# Redesigning an antibody Fv against a basic site on MafB

How do you grip a surface crowded with long, positively charged side chains? This site on MafB, a protein from Pseudomonadota, mixes lysines and an arginine with a glutamate and a nonpolar patch, spread over loops and strands. A binder has to pair those charges while fitting the surface between them. All structures and outcomes here come from a prediction model, and real binding may differ.

Target, possibly a single domain: MAGGNKSLKIGTQSVEKSTGRTIPNNLKEQLAMEEVKANPQGKTPARIPPMSDTKNGWLAKDGWVKRVQNINKVEIHYIENTRTGEKTDFKFKD

Starting Fv: VH: EVKLVESGGGLVKPGGSLKLSCAASGFTFSKAIMSWVRQSPEKRLEWVAEVNQDPDEKYYPDTVTGRFTISRDNAKNILYLEMSSLRSEDTAMYYCTRWEYDDDDLFPLNYWGQGTLVTVSA VL: DILLTQSPASLSASVGETVTITCRASENVNIDFAWYQQKQGKSPQLLVYNAYKLAEGVPSRFSGSGSDTQFSLKINTLQPEDFGTYYCQHYYNNSQTFGGGTKLEIK

The predicted pose of the binder on its target:
Amino acid sequence: MAGGNKSLKIGTQSVEKSTGRTIPNNLKEQLAMEEVKANPQGKTPARIPPMSDTKNGWLAKDGWVKRVQNINKVEIHYIENTRTGEKTDFKFKD
Amino acid sequence: EVKLVESGGGLVKPGGSLKLSCAASGFTFSKAIMSWVRQSPEKRLEWVAEVNQDPDEKYYPDTVTGRFTISRDNAKNILYLEMSSLRSEDTAMYYCTRWEYDDDDLFPLNYWGQGTLVTVSA
Amino acid sequence: DILLTQSPASLSASVGETVTITCRASENVNIDFAWYQQKQGKSPQLLVYNAYKLAEGVPSRFSGSGSDTQFSLKINTLQPEDFGTYYCQHYYNNSQTFGGGTKLEIK
Repeated sequence: MAGGNKSLKIGTQSVEKSTGRTIPNNLKEQLAMEEVKANPQGKTPARIPPMSDTKNGWLAKDGWVKRVQNINKVEIHYIENTRTGEKTDFKFKD
Repeated sequence: EVKLVESGGGLVKPGGSLKLSCAASGFTFSKAIMSWVRQSPEKRLEWVAEVNQDPDEKYYPDTVTGRFTISRDNAKNILYLEMSSLRSEDTAMYYCTRWEYDDDDLFPLNYWGQGTLVTVSA
Repeated sequence: DILLTQSPASLSASVGETVTITCRASENVNIDFAWYQQKQGKSPQLLVYNAYKLAEGVPSRFSGSGSDTQFSLKINTLQPEDFGTYYCQHYYNNSQTFGGGTKLEIK
């Protein structure tokens, strides 16, 4: 059986690479993140700078945009590549 | 400490022109989104101009479009508002204001100057 | 333009009371919404942003709530320093509009 180190299992092995907090503090946060990942409907906020994360290679010129989605006062950020549809860097915003 | 200091207000006749300045210090000016907000004698607040970090991205409400121009000098840390075709309803205290984007959080107008008074009167 | 209808226009209350100020937007502004306090002779100061988040240094007796078109600012246990004028604001997309203000007077 594949061990408990997949992204849906507990422990450090399930922690995704992210620029912020990925571990929920309570059930409300856990359900909110699961909903965002299952049904991403985040919007790109006005007045934010274009993506320029050179360390991770997430640049606006390559199609990357910031997305923000709020569920029951849980603010969740992720990034999306508008050319490929890839979504990553999911994190809680406190 | 963040400081925003407006200047250039004064008395002007209808149809006249005026250029306001806002000297900024205590933050990285070139990375901030800046706005002008005015307050009428009746104490109503109205946003009248905004400029992005990209100086070519500018936004205005319909009430001032075509008459007001916002600009920024990132080398001197100065925000400008050029006003033309002034009317009596443009009489107000004009505030320079700052947006802060920090740690993925956007703070709207979290610093305001003391304002500069523009009076448009015949 | 998105209009903000702020109510009441003025409000009188005693120290220790709880007051609520409301603001209605003519269009959905999501949570791109803020509240400002202005004391006489001073510039406005940010109290609440993103509808519910307190700005730095703002006492916890202030709280914001709402989304979309209906928003409220609540001040619990009113203090003498809380009197002044309060303004709501939306900043949806690349636009901004302020409410007409609420003058809060201490009895």

Numbering is sequential along each chain. Binder residues are labelled VH or VL, and unlabelled residues belong to MafB.

In the starting model, Arg47 forms a salt bridge with VH Glu50, lies against VH Trp99 and Leu106, and hydrogen-bonds to the backbone of VL Tyr91, Asn93 and Ser95. VH Asp103 pairs with Lys93, VH Asp104 with Lys66 and Lys91, and VL Lys53 with Glu75. Each step is compared with the current lead, initially this design.

## Step 1: VH W99D, VL Y91Q, VL N93A

The variant scores far below the start. All three positions originally meet Arg47, and the model can no longer place the Fv reliably. The new acid might attract arginine, but losing two aromatic rings may cost more.

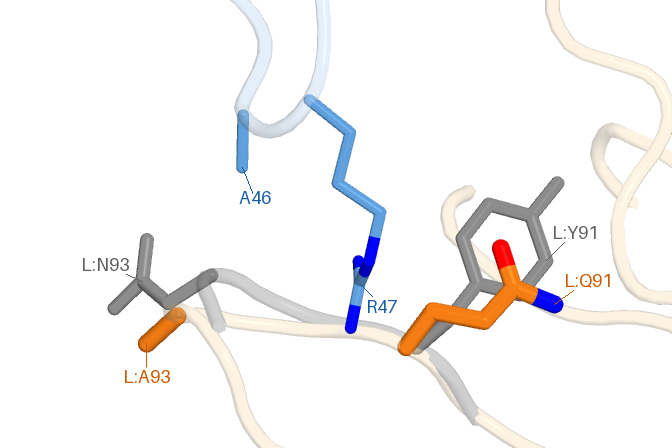
VL Y91Q and N93A near Ala46 and Arg47, laid onto the earlier pose, with old side chains gray, new ones orange and target residues blue. Only one of the repeated predictions is pictured each time, with dashes for its possible hydrogen bonds; the text counts only contacts that most of the models share.

## Step 2: VH D103S, VH D105F, VL N50R

This comes out behind in the prediction. VH Phe105 settles against Pro45 and His77, and VL Arg50 pairs with Glu75. However, VH Ser103 only grazes Lys93, whose salt bridge passes to VH Asp104, and VH Tyr101 loses Ile48. The attractive new contacts apparently do not repay the rearrangement.

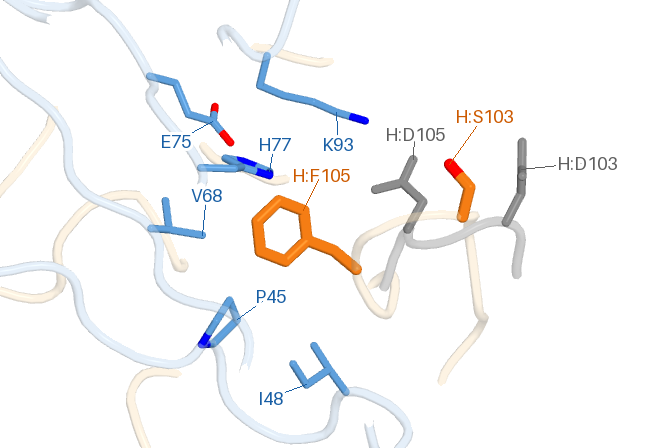
VH D105F and D103S near Pro45, His77 and Lys93, with the old binder laid onto the new pose.

## Step 3: VH D104G, VL Y91L

The pair falls far behind, and its placement is uncertain. Glycine removes the carboxylate serving Lys66 and Lys91 and may loosen CDR-H3, while leucine replaces a ring beside Arg47. Either could be responsible.

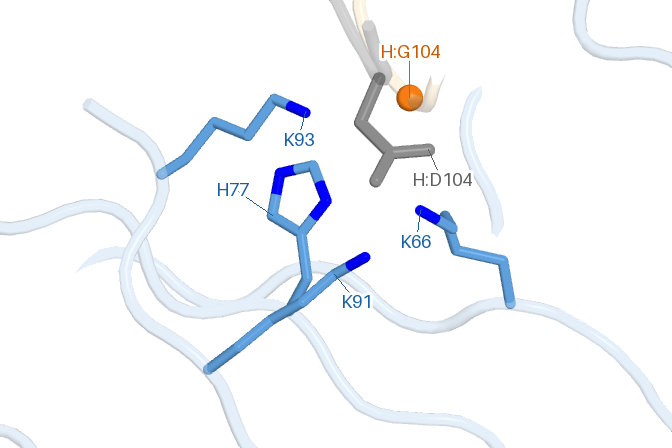
VH D104G with Lys66, His77, Lys91 and Lys93.

## Step 4: VL Y91D, VL N94R

These replacements score below the start, with no dependable binding geometry. VL Asn94 only skims Ala46 and Arg47, so arginine there could bring like charges together. VL Tyr91 bonds through its backbone, but its ring may help position that backbone.

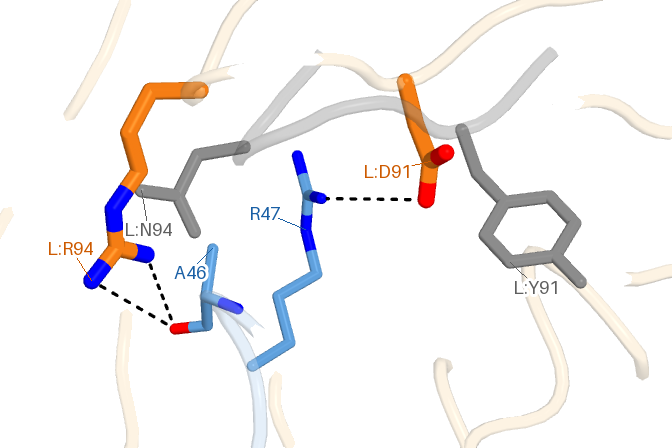
VL N94R and Y91D near Ala46 and Arg47.

## Step 5: VH W99M, VH L106F, VL F33L

The prediction puts this trio behind and leaves the complex unresolved. Both VH positions flank Arg47, whereas VL Phe33 has no lasting target contact. All three stay hydrophobic, which suggests that shape matters too.

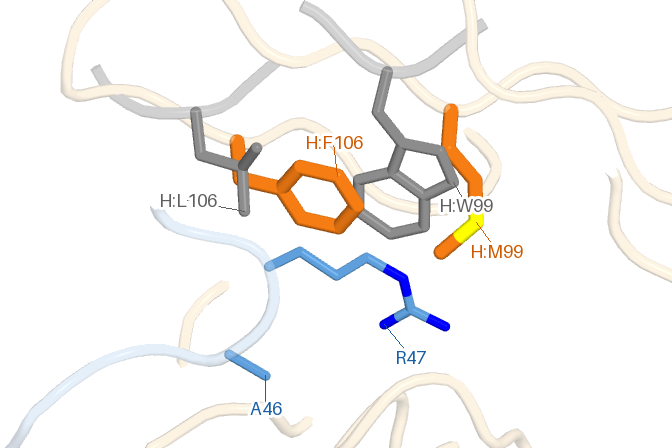
VH L106F and W99M near Ala46 and Arg47.

## Step 6: VH D103Y, VL S95E

This variant scores far below the start and has no trustworthy pose. Tyrosine cannot reproduce the salt bridge from VH Asp103 to Lys93, and glutamate may disturb the CDR-L3 backbone that meets Arg47.

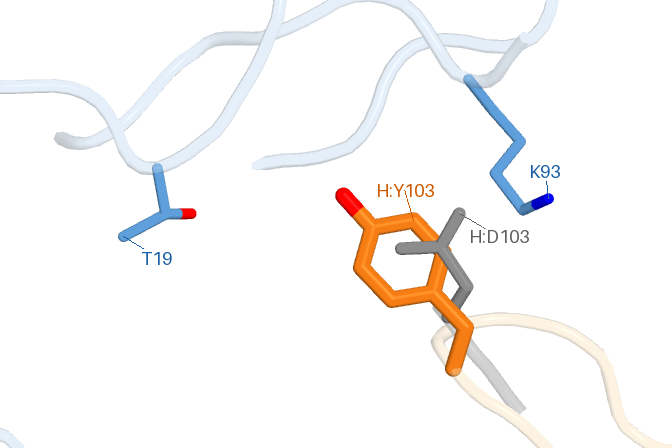
VH D103Y with Thr19 and Lys93.

## Step 7: VH D104E, VL K53F

The result is behind the start, and the model cannot settle on a placement. Glutamate keeps the charge facing Lys66 and Lys91 but extends its reach. Phenylalanine offers Glu75 neither a charge nor a hydrogen bond donor.

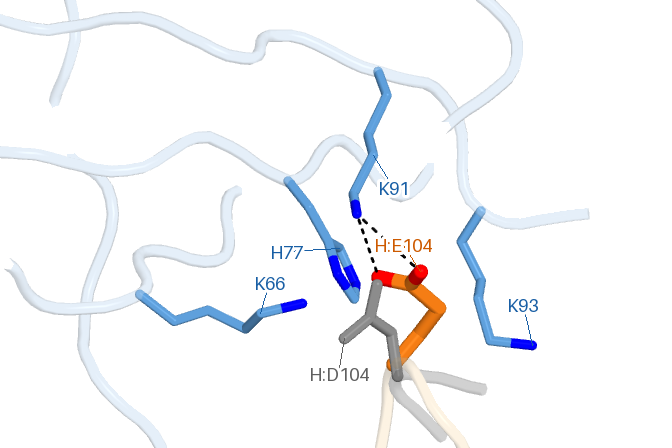
VH D104E with Lys66, His77, Lys91 and Lys93.

## Step 8: VH D103Y, VL D32N, VL N93D

This set comes out far behind, with unreliable geometry. VL Asp32 has no persistent contact to lose, while VL Asn93 borders Arg47. Sharing VH D103Y with step 6 casts suspicion on that replacement without isolating it.

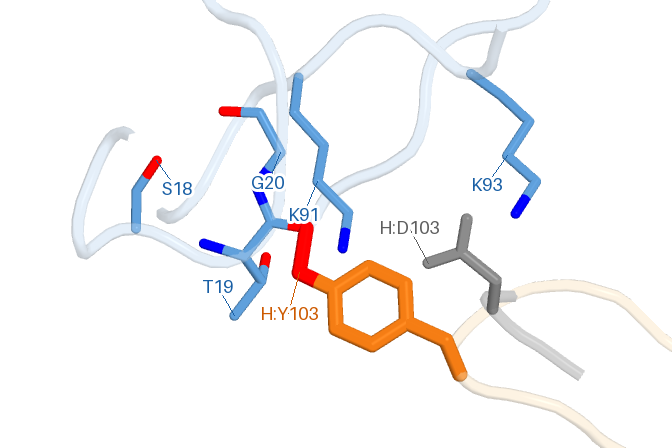
VH D103Y with Thr19, Lys91 and Lys93.

## Step 9: VH W99F, VL N30D, VL I31F

The combination comes out ahead in the prediction and becomes the current lead. VH Phe99 keeps a ring against Arg47. VL Phe31 rests on Asn70, which isoleucine only brushed, and VL Asp30 edges toward Lys43. VL Asn50 also gains a hydrogen bond to Glu75. Broader coverage may explain the gain, though no single replacement can claim it.

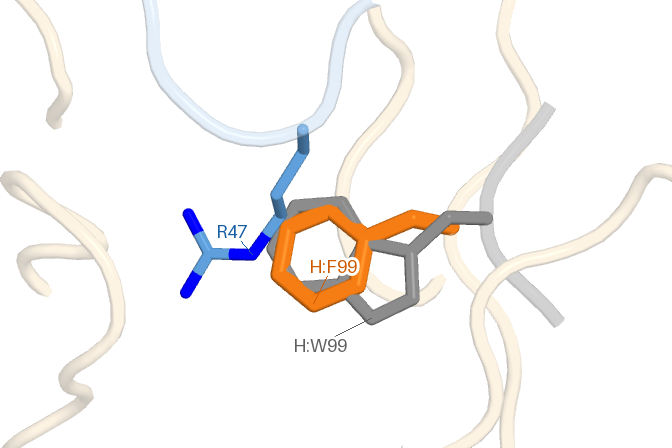
VH W99F beside Arg47.

## Step 10: VH D104V, VL F31L, VL Y92W

These score far below the current lead. VL Leu31 still covers Asn70, and VL Trp92, like the tyrosine, hardly reaches Lys43. VH Val104 contacts Lys93 but gives up the salt bridges to Lys66 and Lys91, and VH Asp103 loses Lys93. Lost charge pairing is the likeliest cause.

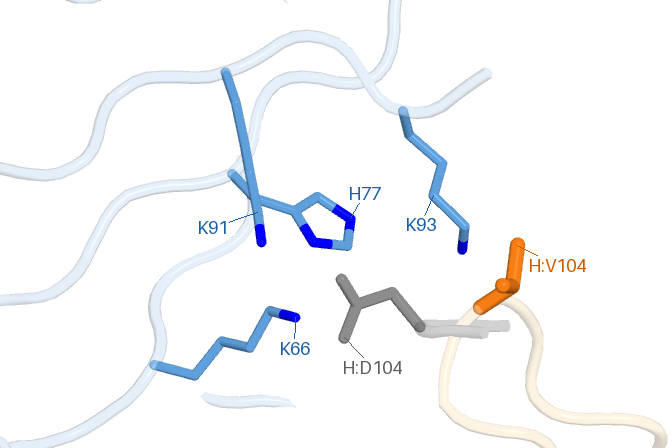
VH D104V with Lys66, His77, Lys91 and Lys93.

## Step 11: VH E50W, VL F31N, VL N93W

The variant lands far behind, without a credible pose. It removes the acid paired with Arg47, puts bulky tryptophans where that arginine's neighbours were, and takes the ring off Asn70.

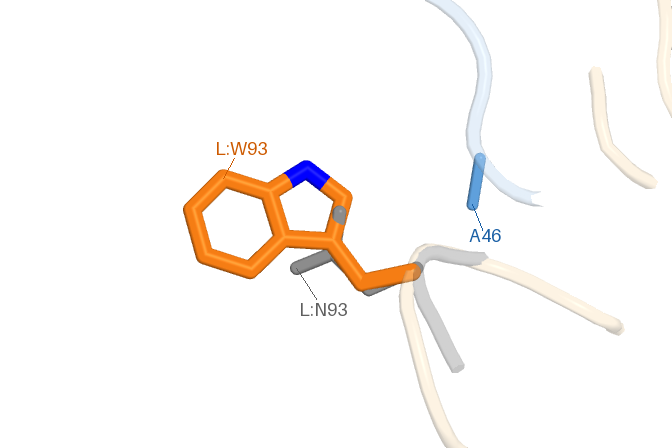
VL N93W near Ala46, laid onto the earlier pose.

## Step 12: VL D32N, VL Y92S

This pair scores above the current lead and replaces it. Neither new side chain holds a consistent contact, the faint touch of VL Tyr92 on Lys43 disappears, and VL Asn93 loses its backbone bond to Arg47. The contacts do not explain the gain. VL D32N also appeared in step 8, so a losing set can contain a tolerable replacement.

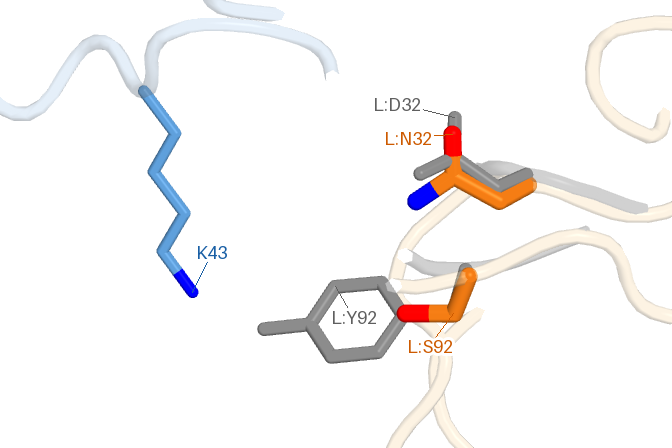
VL Y92S and D32N with Lys43.

## Step 13: VH D105P, VL Y91R

The prediction places this far behind and cannot fix its position. Proline removes an acid uncomfortably close to Glu75, but constrains CDR-H3. Arginine at VL 91 puts positive charge where Arg47 sits.

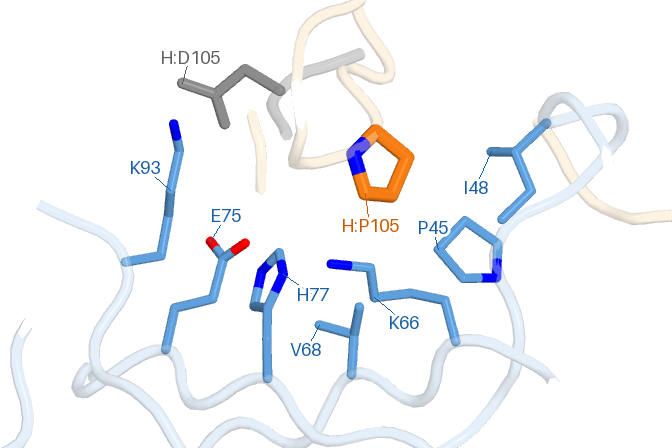
VH D105P with Pro45, Glu75, His77 and Lys93.

## Step 14: VH D104E, VL K53H

Both together score far below the current lead. VH Glu104 keeps the salt bridges to Lys66 and Lys91 and bonds to His77, but leaves Lys93. VL His53 trades the Glu75 salt bridge for a hydrogen bond. VL Asp30 closes on Lys43, while VL Asn50 and Tyr52 lose bonds to Glu75 and Asn70. As step 7 also hints, keeping the charge at VH 104 may not be enough.

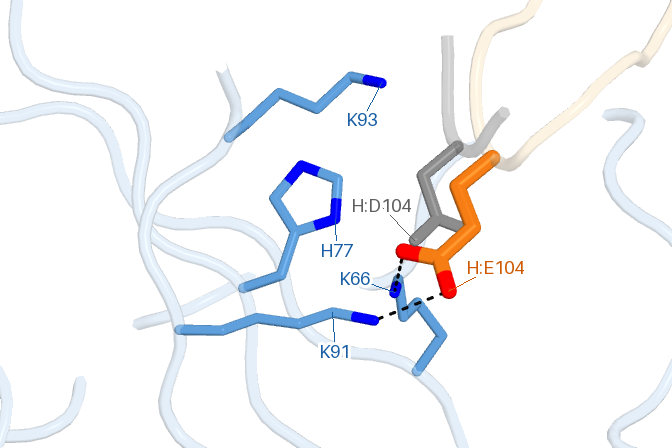
VH D104E with Lys66, His77, Lys91 and Lys93.

## Step 15: VH L106E, VL F31S

This comes out far behind. VH Leu106 lay against Arg47, but glutamate only skims Pro45, Ala46 and Arg47, forming no salt bridge. VL Ser31 nearly lets go of Asn70. Both positions seem to need nonpolar bulk.

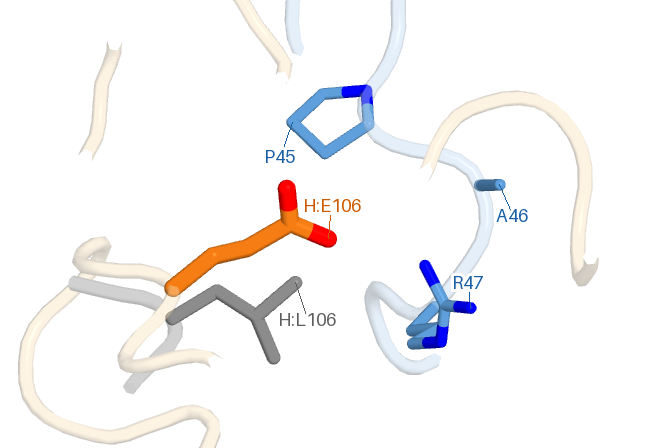
VH L106E with Pro45, Ala46 and Arg47.

## Step 16: VH F107E, VL K53N

The pair comes out ahead and becomes the current lead. VH Glu107 lightly touches Lys93 from a previously disengaged position, and VL Asn53 hydrogen-bonds to Glu75 in place of the salt bridge.

The pose shifts too. VH Phe99 and Tyr101 now bond to Arg47 through their backbones. VH Tyr101 leaves Pro49 and leans on Arg47, taking over that packing from VH Glu50 and Phe99. The new fit, or a more negative Fv facing a basic site, may account for the gain. The Glu75 bond alone is unlikely to, since histidine made one too.

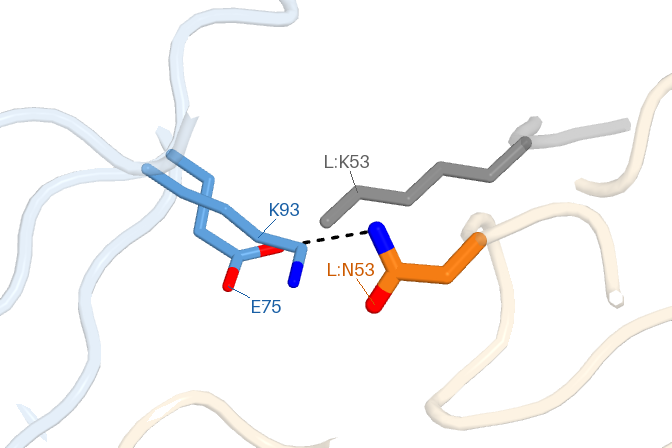
VL K53N with Glu75 and Lys93.

## Step 17: VH Y101G, VH D103S, VL S95Y

The variant scores far below the current lead. VH Gly101 keeps the backbone bond to Arg47 but has no ring to cover Arg47 and Ile48. VH Ser103, at a position that only brushed Ile48 and Pro49, makes a backbone bond to Lys66, while VH Asp104 loses that lysine. VL Tyr95 drifts out of contact. New VL Phe31 contacts with Lys43, Pro45 and Val68 apparently cannot compensate.

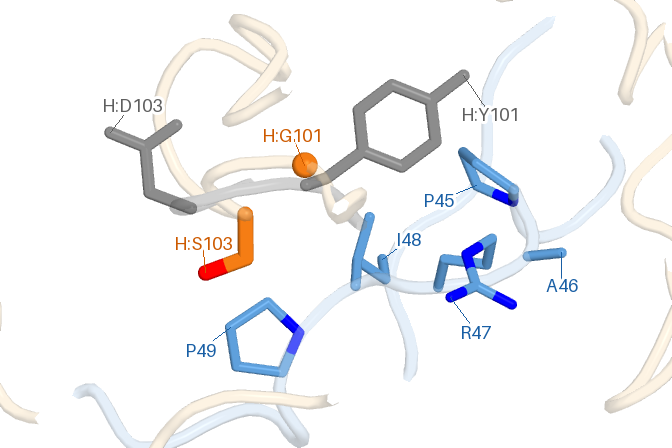
VH Y101G and D103S near Arg47, Ile48 and Pro49.

## The resulting design

The best design comes from step 16 and scores far above the start, with a confidently predicted interface. It carries VH W99F and F107E, plus VL N30D, I31F, D32N, K53N and Y92S.

Final Fv: VH: EVKLVESGGGLVKPGGSLKLSCAASGFTFSKAIMSWVRQSPEKRLEWVAEVNQDPDEKYYPDTVTGRFTISRDNAKNILYLEMSSLRSEDTAMYYCTRFEYDDDDLEPLNYWGQGTLVTVSA VL: DILLTQSPASLSASVGETVTITCRASENVDFNFAWYQQKQGKSPQLLVYNAYNLAEGVPSRFSGSGSDTQFSLKINTLQPEDFGTYYCQHYSNNSQTFGGGTKLEIK

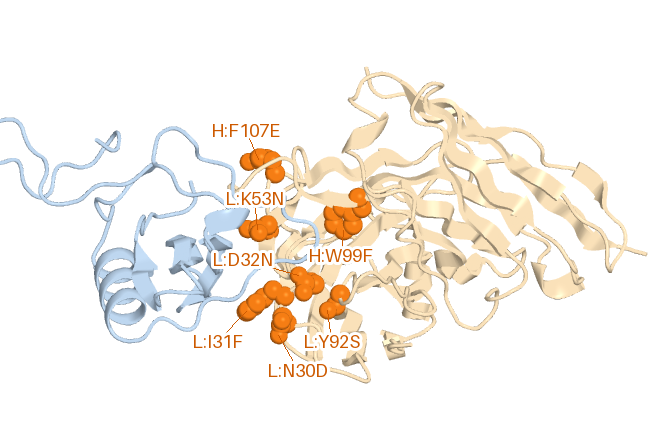
The final complex, with MafB pale blue, the Fv pale orange and side chains that differ from the start as orange spheres.

## What this site wants

The predictions favor surrounding Arg47 with an acid at VH 50, rings at VH 101 and VL 91, and backbone hydrogen bonds from VH 99 and 101. Beside it, VH Leu106 supplies nonpolar cover for Pro45, Ile48 and Val68.

The lysines call for well-placed aspartates. In the final model, VH Asp104 pairs with Lys66, VH Asp105 with Lys91, and VL Asp30 with Lys43. Neutral donors suffice elsewhere: VL Tyr52 and Asn53 bond to Glu75, and VL Asn32 to the Ala46 backbone.

Since replacements always came in groups, the warnings are inferences. The predictions argue against changing VH Asp104, even to glutamate, removing the rings at VH 101 or VL 91, putting charge at VH 106, or crowding Arg47 with tryptophans or arginines.